The target is the ATP-dependent Clp protease adaptor ClpS from an Acidobacteriota bacterium.

Target sequence: MSSAVVLPELGEEVFEGEEFRDEKEKLYYVILLNDEDHTYDYVIEMLVDLFGFDEGKAYDHTVEVDKKGHSRLVTLPLAQAERKRDQIHAYGADWRLERSQGAMAALVEPVE

Starting binder sequence: NQIAIEQEENDIEFLKLELIFAERRLARLRKRLKTASEADREHYLERIAAVEKAYAEDEEELKRAKERLRRLRAQQ

Predicted complex (target, then binder):
């Protein structure tokens, strides 16, 4: 039904706001959190790899994380949102960057 | 019923996108492997293997989801 499913990018940010779920799945944000151990290039590459964003959209999210401390990446049902969070956590540090201690962090929070 | 059908349809679309993303990531990793130093080769091979495993699991899951959808529609 939703025309928002556009290859090759993961999901629209928000379904229609007042569509209260009488029987549909509850939705969750996947939220990327800032840390100081990752460059802009790392974040952009990760977002393109995991979420299928074009570089412009990935850059915009990267700026938002840098300036506001976090960014809402997508809105998904719980299991899918948790899977994307886990992918972020498993993306790893830069493959040989000595300063990087691991992946970035993400949260899954209910849409309200 | 219709709710179960819609849930399977959503899952199928999600899995199709995940497969596309994995294909793109594999292409990027393999390109980097071609120019990688010997010290970095094992790292790229490990990453490629992990993405390949996830890809295969998603292919299997997609197959099962499509079959479940067919059965649900036949019951309606």
């Amino acid at each position: 039904m939703s025309s928002a499913v556009v290859l090759p990018e993961l999901g629209e940010e928000v379904f229609e706001g007042e569509e209260f779920r009488d029987e549909k799945e509850k939705l969750y944000y996947v939220i990327l959190l800032n840390d100081e151990d990752h460059t802009y290039d790392y974040v952009i590459e990760m977002l393109v790899d995991l979420f299928g964003f074009d570089e412009g959209k990935a850059y915009d999210h990267t700026v938002e994380v840098d300036k506001k401390g976090h960014s809402r990446l997508v809105t998904l049902p719980l299991a899918q949102a948790e899977r994307k969070r886990d992918q972020i956590h498993a993306y790893g540090a830069d493959w040989r960057l000595e300063r990087s201690q691991g992946a970035m962090a993400a949260l899954v929070e209910p849409v309200e | 019923n219709q709710i179960a059908i819609e849930q399977e349809e959503n899952d199928i679309e999600f899995l199709k996108l995940e497969l596309i993303f994995a294909e793109r990531r594999l292409a990027r990793l393999r390109k980097r492997l071609k120019t990688a130093s010997e010290a970095d080769r094992e790292h790229y091979l490990e990453r490629i293997a992990a993405v390949e495993k996830a890809y295969a699991e998603d292919e299997e899951e997609l197959k099962r989801a499509k079959e479940r959808l067919r059965r649900l529609r036949a019951q309606q």

All structures here are computer models, and every effect on binding is predicted from their interfaces rather than measured.

## Candidate 1

How does the starting binder, the initial reference, respond to p.Glu13Ile, p.Glu18Asp and p.Tyr44Gly?

Result: The candidate underperforms in silico. In the binder's first helix, Asp18 keeps the salt bridges to target Arg83 and Lys84, but the shorter side chain no longer rests against Arg83. Binder position 13 makes no lasting contact either way, and Gly44 loses a faint touch on target Trp95. Glycine may also weaken the second helix, so the cause is uncertain.

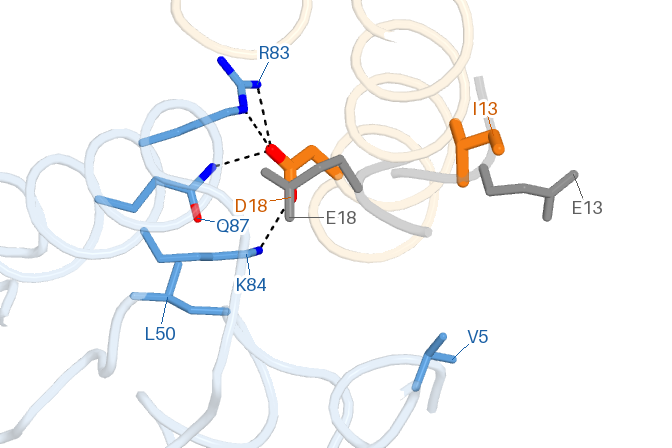
Edits p.Glu18Asp and p.Glu13Ile with target Arg83, Lys84 and Gln87; old side chains are gray, new ones orange and target residues blue. Throughout, dashed lines are the polar contacts of just the one model drawn; the text follows the consensus of the predictions, so the two can differ.

## Candidate 2

What do p.Asn1Ser and p.Arg25Trp do to the same reference?

Result: Predicted binding is improved, and this becomes the reference. Binder Arg25 lies against target Asp49 and Tyr91. Trp25 keeps both, reaches target Leu50 and hydrogen-bonds to Asp49. A broad ring with a hydrogen-bond donor plausibly suits this partly greasy, partly acidic patch. Binder position 1 stays off the target, making tryptophan the likelier contributor, though it is not tested alone.

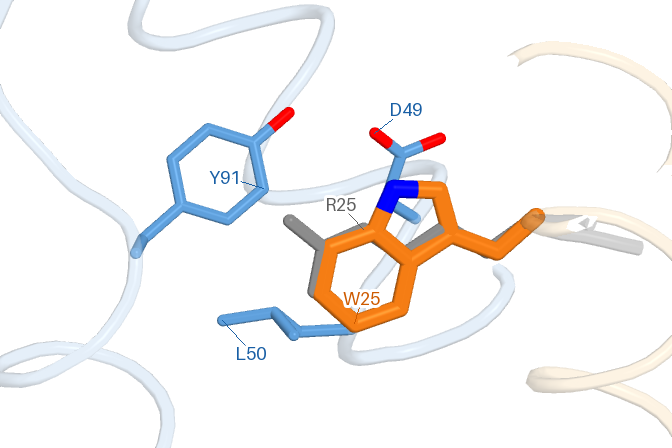
Edit p.Arg25Trp with target Asp49, Leu50 and Tyr91.

## Candidate 3

Do p.Gln7Arg, p.Asp11Arg and p.Trp25Asn, all in the first helix, help or hurt?

Result: Together they are expected to hurt. Binder Arg7 gains a salt bridge to target Glu25, but Arg11 loses the hydrogen bond to target Gln80. Binder Asn25 retains only contact with target Asp49, and is probably too small to cover Leu50 and Tyr91. The candidate is dropped.

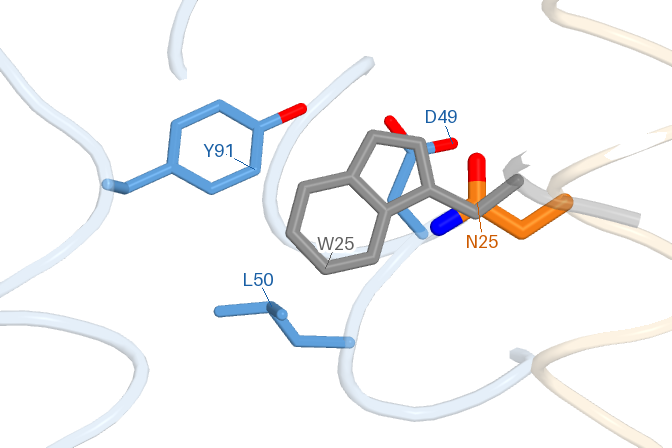
Edit p.Trp25Asn with target Asp49, Leu50 and Tyr91.

## Candidate 4

What follows from p.Trp25Arg, p.Arg28Leu and p.Arg32His?

Result: Predicted binding is sharply reduced. Binder Arg25 lacks tryptophan's hydrogen bond to target Asp49 and its contacts with Leu50 and Tyr91. Binder Leu28 cannot keep the salt bridge to Asp49, and His32 loses a marginal contact with target Glu45. Weakening several neighboring contacts at once may explain the size of the loss.

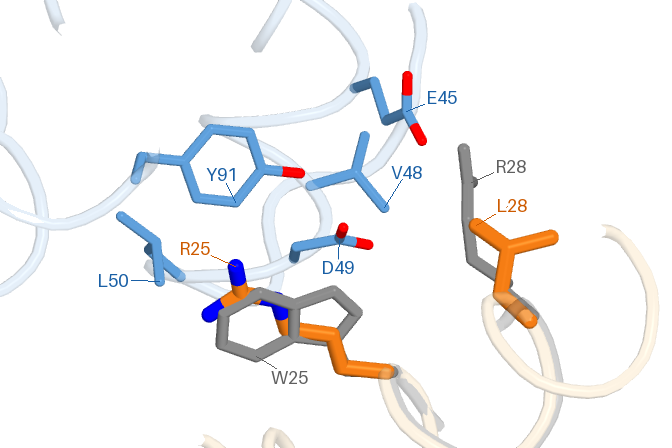
Edits p.Trp25Arg and p.Arg28Leu with target Glu45, Asp49, Leu50 and Tyr91.

## Candidate 5

How do p.Ile3Tyr, p.Phe14Gln and p.Arg24Gln compare with the reference?

Result: They underperform in silico. Binder Phe14 spreads across target Leu76, Gln80, Arg83 and Lys84, whose carbon-rich parts can support a ring. Gln14 keeps only Gln80, though it adds a hydrogen bond there. Binder Tyr3 loses target Glu23, and Gln24 loses a slight contact with target Gly52. The missing ring is a plausible cause.

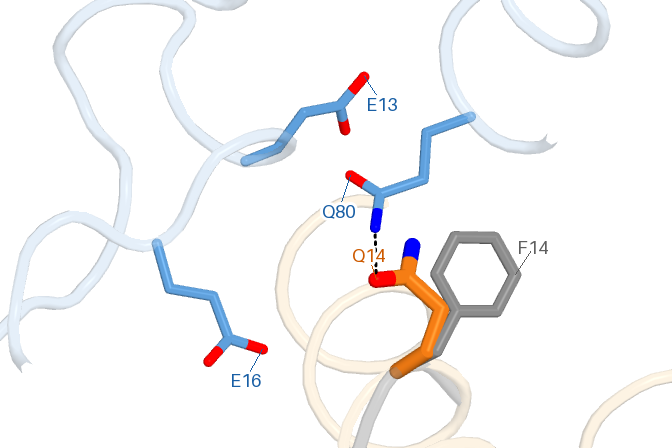
Edit p.Phe14Gln with target Glu13, Glu16 and Gln80, the old binder overlaid on the new pose.

## Candidate 6

What is the effect of p.Gln7Asp with p.Phe21Leu?

Result: Predicted binding is essentially unchanged, so the reference stays. Binder Leu21 still meets target Phe51 but not Gly52, and Asp7 brings a like charge near target Glu25. Both look tolerable here, perhaps because leucine preserves the nonpolar contact and the binder repositions.

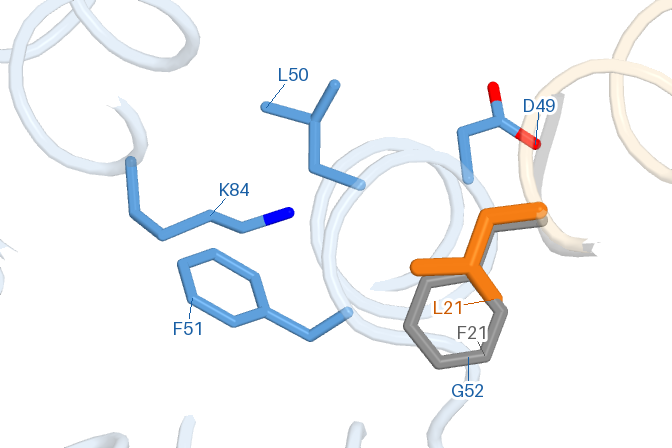
Edit p.Phe21Leu with target Leu50, Phe51 and Gly52.

## Candidate 7

What does p.Gln7Trp do on its own?

Result: It makes no clear difference in silico and is not kept. Binder Trp7 lies against target Glu25, which glutamine only grazes, while binder Ile3 loses target Glu23. Extra bulk beside this acidic loop seems to bring no net benefit.

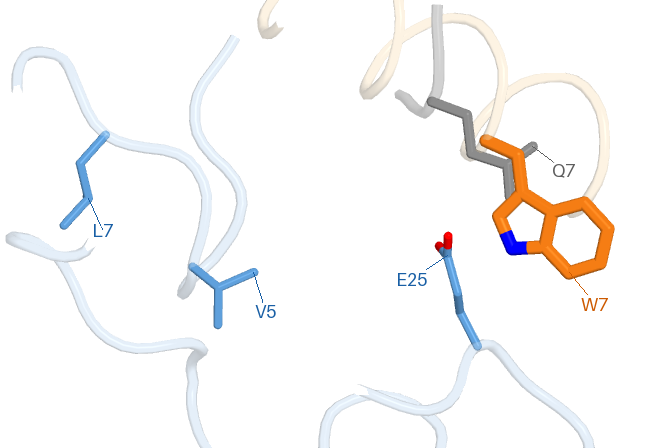
Edit p.Gln7Trp with target Val5, Leu7 and Glu25.

## Candidate 8

How does the binder fare with p.Phe14Gln, p.Arg28Phe and p.Glu61Gly?

Result: It underperforms badly in silico and adopts a different binding arrangement. Binder Gln14 leaves the phenylalanine's site and only brushes target Leu10. Binder Phe28 trades the salt bridge to target Asp49 for contact with Glu45, Val48 and Glu55, while Gly61 loses a weak contact with target Arg83. Removing Phe14 again accompanies a loss, though the edits cannot be separated.

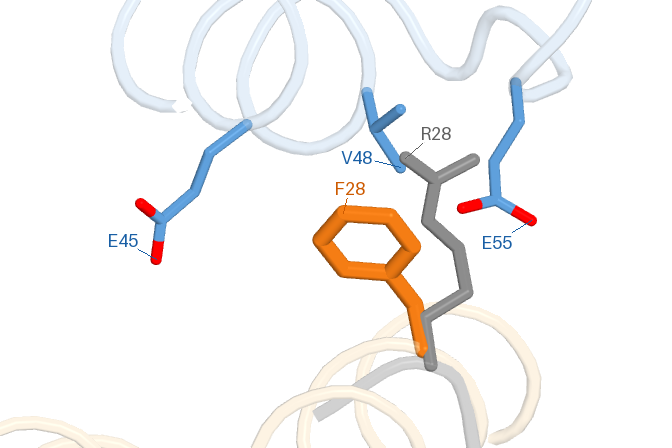
Edit p.Arg28Phe with target Glu45, Val48 and Glu55, the old binder overlaid on the new pose.

## Candidate 9

What happens with p.Ile3Glu and p.Trp25Tyr?

Result: The pair is expected to hurt severely. Binder Tyr25 still covers target Asp49, Leu50 and Tyr91, but lacks the hydrogen bond to Asp49. Binder Glu3 loses contact with target Glu23, which shares its charge. One aromatic ring may not substitute for another at position 25, although these contacts do not fully explain so large a drop.

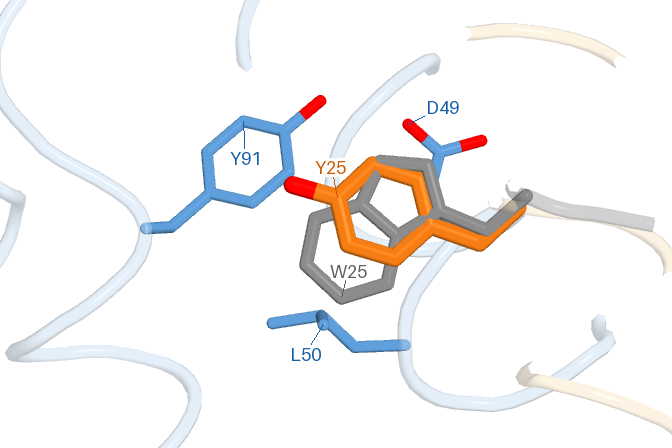
Edit p.Trp25Tyr with target Asp49, Leu50 and Tyr91.

## Candidate 10

Is p.Asp11Phe alone expected to help or hurt?

Result: It is expected to help, and the candidate becomes the reference. Binder position 11 exchanges its hydrogen bond to target Gln80 for ring contact with that residue. As the binder resettles, its Glu61 takes up a salt bridge to target Arg83 and its Glu18 lets go of one. The gain belongs to this edit, and may come from the ring, the repositioning or both.

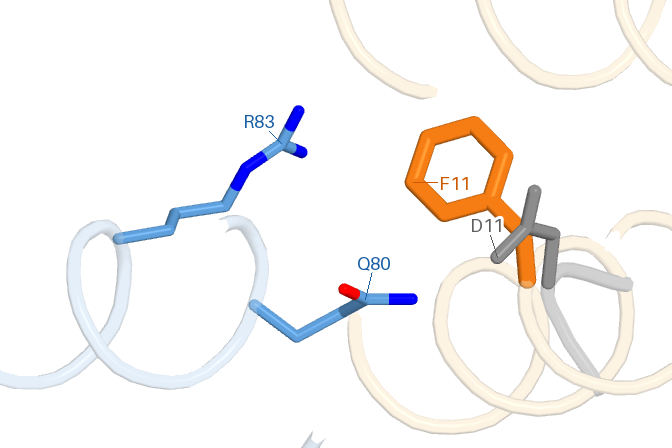
Edit p.Asp11Phe with target Gln80 and Arg83.

## Candidate 11

How do p.Asn10Asp and p.Phe11Tyr perform against this reference?

Result: Predicted binding is reduced. Binder Tyr11 still rests on target Gln80, while Asp10 loses a light contact with target Glu25. The salt bridge to target Arg83 passes from binder Glu61 back to Glu18. An acid near Glu25 or the added hydroxyl could be responsible, but the contacts do not settle it.

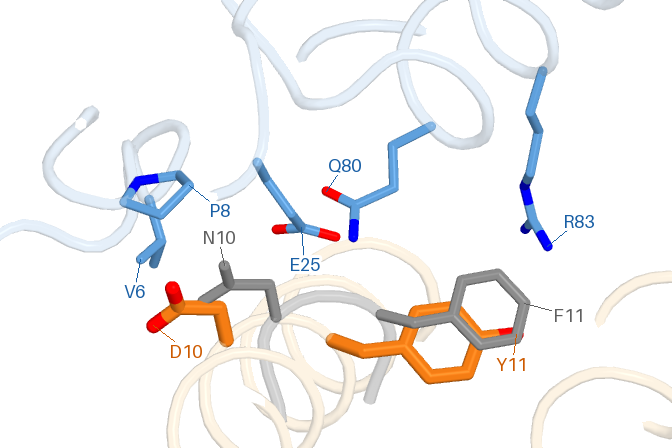
Edits p.Phe11Tyr and p.Asn10Asp with target Glu25, Gln80 and Arg83.

## Candidate 12

What comes of combining p.Leu15Phe and p.Arg28Met?

Result: Predicted binding stays about level, and neither edit is kept. Binder Phe15 makes fuller contact with target Arg83 than leucine does. Binder Met28 gives up target Val48 and the salt bridge to Asp49, while binder Glu6 gains backbone hydrogen bonds to target Lys24 and Glu25. The gains may offset the losses, or Arg28 may be dispensable.

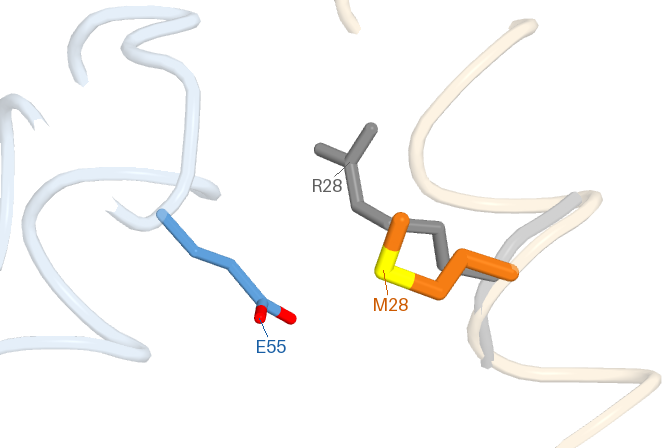
Edit p.Arg28Met with target Glu55, the old binder overlaid on the new pose.

## Candidate 13

How does the set p.Gln7Arg, p.Arg28Glu and p.Ala39Glu compare?

Result: It outperforms the reference in silico and replaces it. Binder Arg7 keeps contact with target Glu25, and Glu39, in the second helix, just reaches target Trp95 and Arg96. Binder Glu28 loses the bridge to target Asp49 and sits near the like-charged Glu55.

These changes hardly explain the gain, which may come from the binder's altered placement. Its Asn10 now hydrogen-bonds to target Glu25, its Phe11 reaches target Arg83, and its Trp25 exchanges target Leu50 for Glu45.

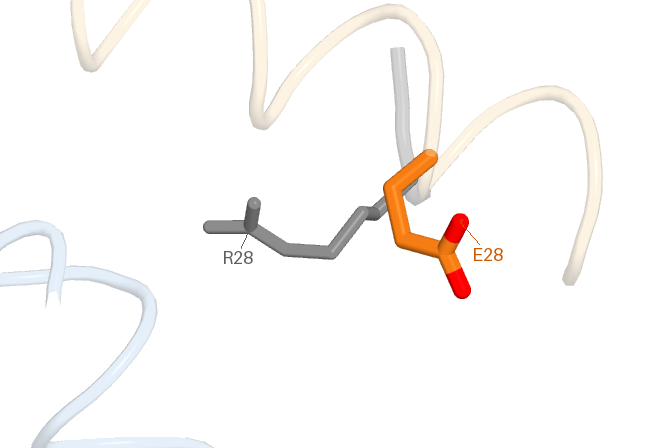
Edit p.Arg28Glu, with the old binder overlaid on the new pose and no target residue near enough to draw.

## Candidate 14

What do p.Gln2Glu, p.Phe14Lys and p.Asp58Tyr do to this reference?

Result: Predicted binding falls steeply, and the binder cannot be placed reliably, so its new contacts are unknown. The edits remove binder Phe14's ring and Asp58's salt bridge to target Arg83; Gln2 only skims target Glu23 in the reference. Lysine beside target Arg83 and Lys84 would plausibly be repelled.

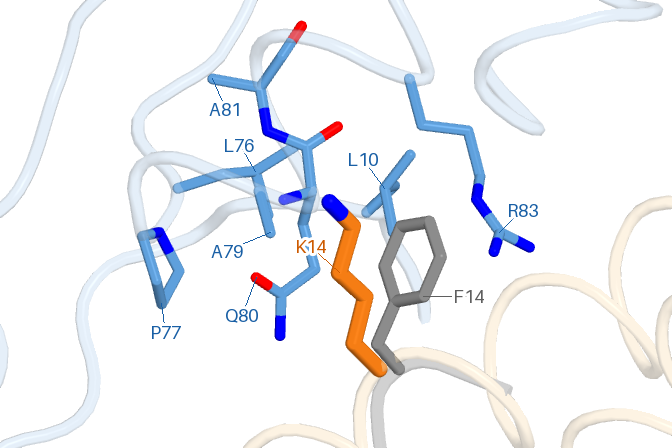
Edit p.Phe14Lys with target Leu76, Gln80 and Arg83, the variant overlaid on the earlier design's pose.

## Candidate 15

What is predicted for p.Glu18Gly, p.Arg32Lys and p.Glu39Asp?

Result: The combination is expected to hurt. Binder Gly18 loses the salt bridge to target Lys84 and may loosen its helix. Binder Lys32, though still positive, keeps neither of arginine's bridges to target Glu45 and Glu55. Binder Asp39 falls short of target Trp95 and Arg96. Reach and shape appear to matter alongside charge.

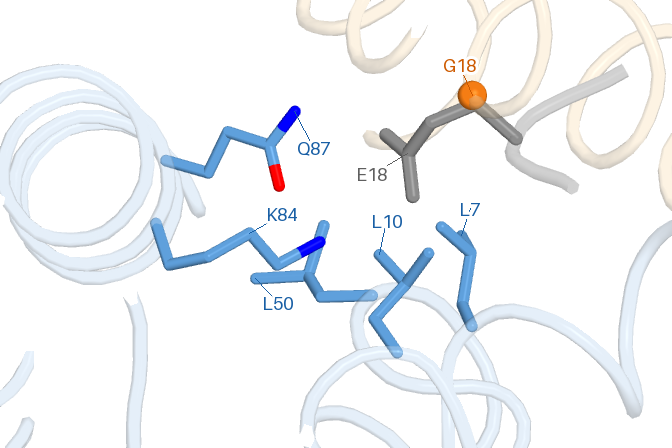
Edit p.Glu18Gly with target Leu50, Lys84 and Gln87.

## Candidate 16

How does the single edit p.Arg47Tyr, in the second helix, fare?

Result: It underperforms by a wide margin in silico. Like arginine, binder Tyr47 lies against target Tyr91 and hydrogen-bonds to it, but it cannot form the salt bridge to target Asp49. The binder also moves, and its Asp40 loses a hydrogen bond to target Trp95 and a bridge to Arg96. Arginine's charge probably helps hold this helix in place.

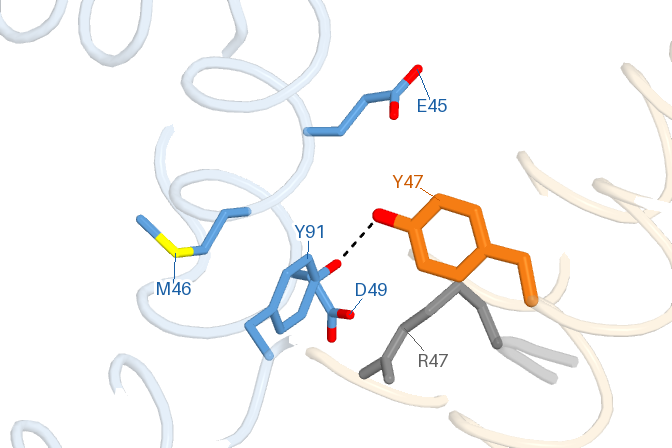
Edit p.Arg47Tyr with target Glu45, Asp49 and Tyr91.

## Candidate 17

What results from p.Ile3Phe with p.Glu18Lys?

Result: Predicted binding is greatly reduced, and no dependable arrangement emerges. In the reference, binder Ile3 touches target Glu23 and binder Glu18 pairs with target Lys84. Reversing the charge at 18 would turn attraction into repulsion, a likely cause, though Phe3 may contribute.

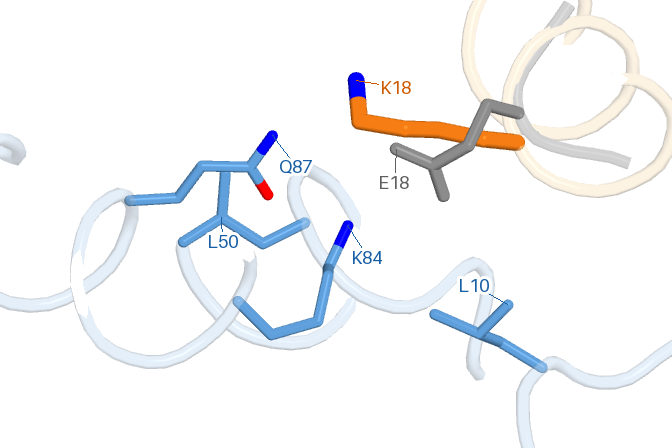
Edit p.Glu18Lys with target Lys84 and Gln87, the variant overlaid on the earlier design's pose.

## Candidate 18

Do p.Phe14Arg, p.Phe21Leu and p.Glu39Asp help or hurt?

Result: They are expected to hurt substantially. Binder Arg14 leaves target Leu76, Gln80, Arg83 and Lys84 for Pro77. Binder Leu21 keeps target Gly52 but loses Phe51, and Asp39 only brushes target Trp95. Since Leu21 is tolerated in candidate 6, suspicion falls mainly on replacing the ring at 14 with a positive charge.

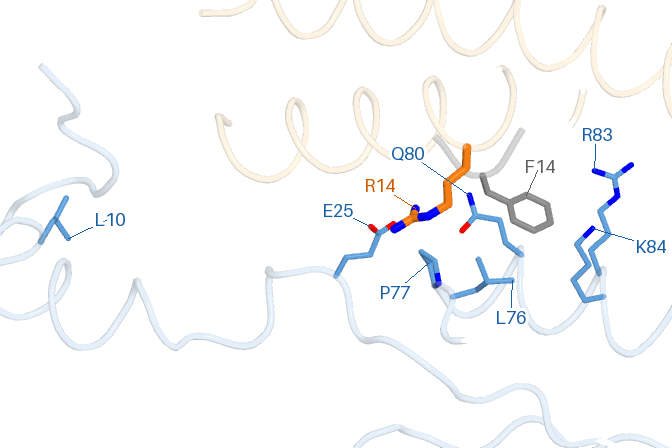
Edit p.Phe14Arg with target Leu76, Pro77, Gln80, Arg83 and Lys84.

## Candidate 19

What effect do p.Arg7Met, p.Phe11Lys and p.Glu39Leu have?

Result: Predicted binding is effectively unchanged, and the reference stands. Binder Met7 keeps contact with target Glu25, while Lys11 loses target Arg83 and only grazes Gln80. Binder Leu39 settles against target Arg96, and Glu18 regains its bridge to Arg83. These gains may compensate for the lost ring.

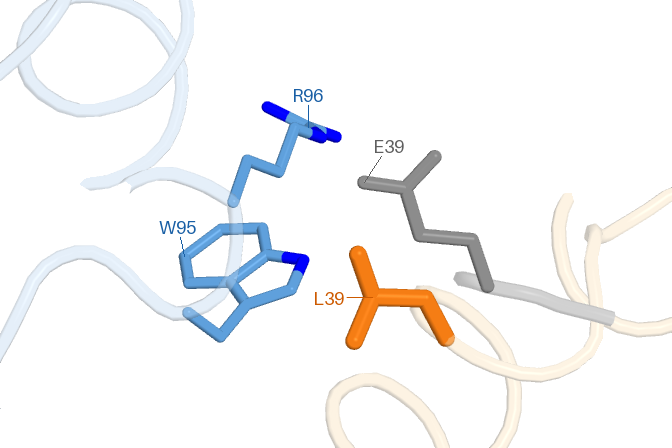
Edit p.Glu39Leu with target Trp95 and Arg96.

## What the predictions favor

The best design is candidate 13, which far outperforms the starting binder in silico and has a confidently modelled interface. It carries p.Asn1Ser, p.Gln7Arg, p.Asp11Phe, p.Arg25Trp, p.Arg28Glu and p.Ala39Glu.

Final binder sequence: SQIAIEREENFIEFLKLELIFAERWLAELRKRLKTASEEDREHYLERIAAVEKAYAEDEEELKRAKERLRRLRAQQ

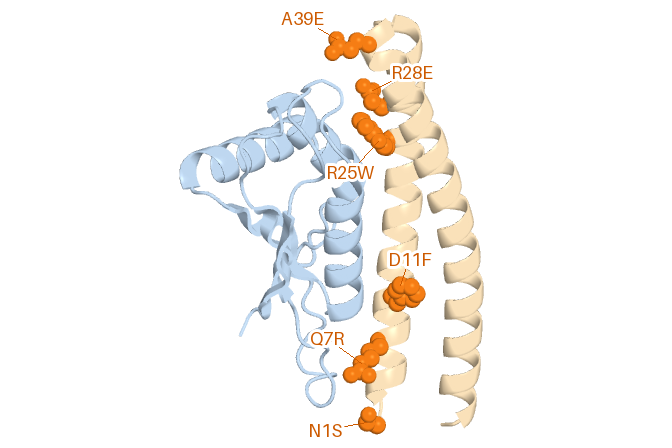
The final complex, with the target pale blue, the binder pale orange and side chains that differ from the start shown as orange spheres.

The predictions favor aromatic side chains along the binder's first helix. Phe14 covers target Leu76, Gln80, Arg83 and Lys84, and Trp25 combines broad contact with a hydrogen bond to target Asp49. Every candidate replacing either underperforms, though always alongside other edits. Binder Phe11, against target Gln80 and Arg83, helps as a single edit but may be replaceable. Binder position 21, beside target Phe51, can accept leucine as well as phenylalanine.

Around these rings, the predictions favor matched charges. The clearest case is binder Arg47, which joins target Asp49 and Tyr91. Binder Arg32 meets target Glu45 and Glu55, while binder acids face the target's basic residues: Glu18 with Lys84, Asp58 and Glu61 with Arg83, and Asp40 with Arg96. Binder positions 7, 28 and 39 appear more permissive.

The models argue against polar or positive residues at binder position 14, smaller side chains at 25, shortening or reversing the acid at 18, and trading the charge at 47 for a ring. Replacing binder Ile3 also warrants caution, since every candidate that does so underperforms, although none tests it alone.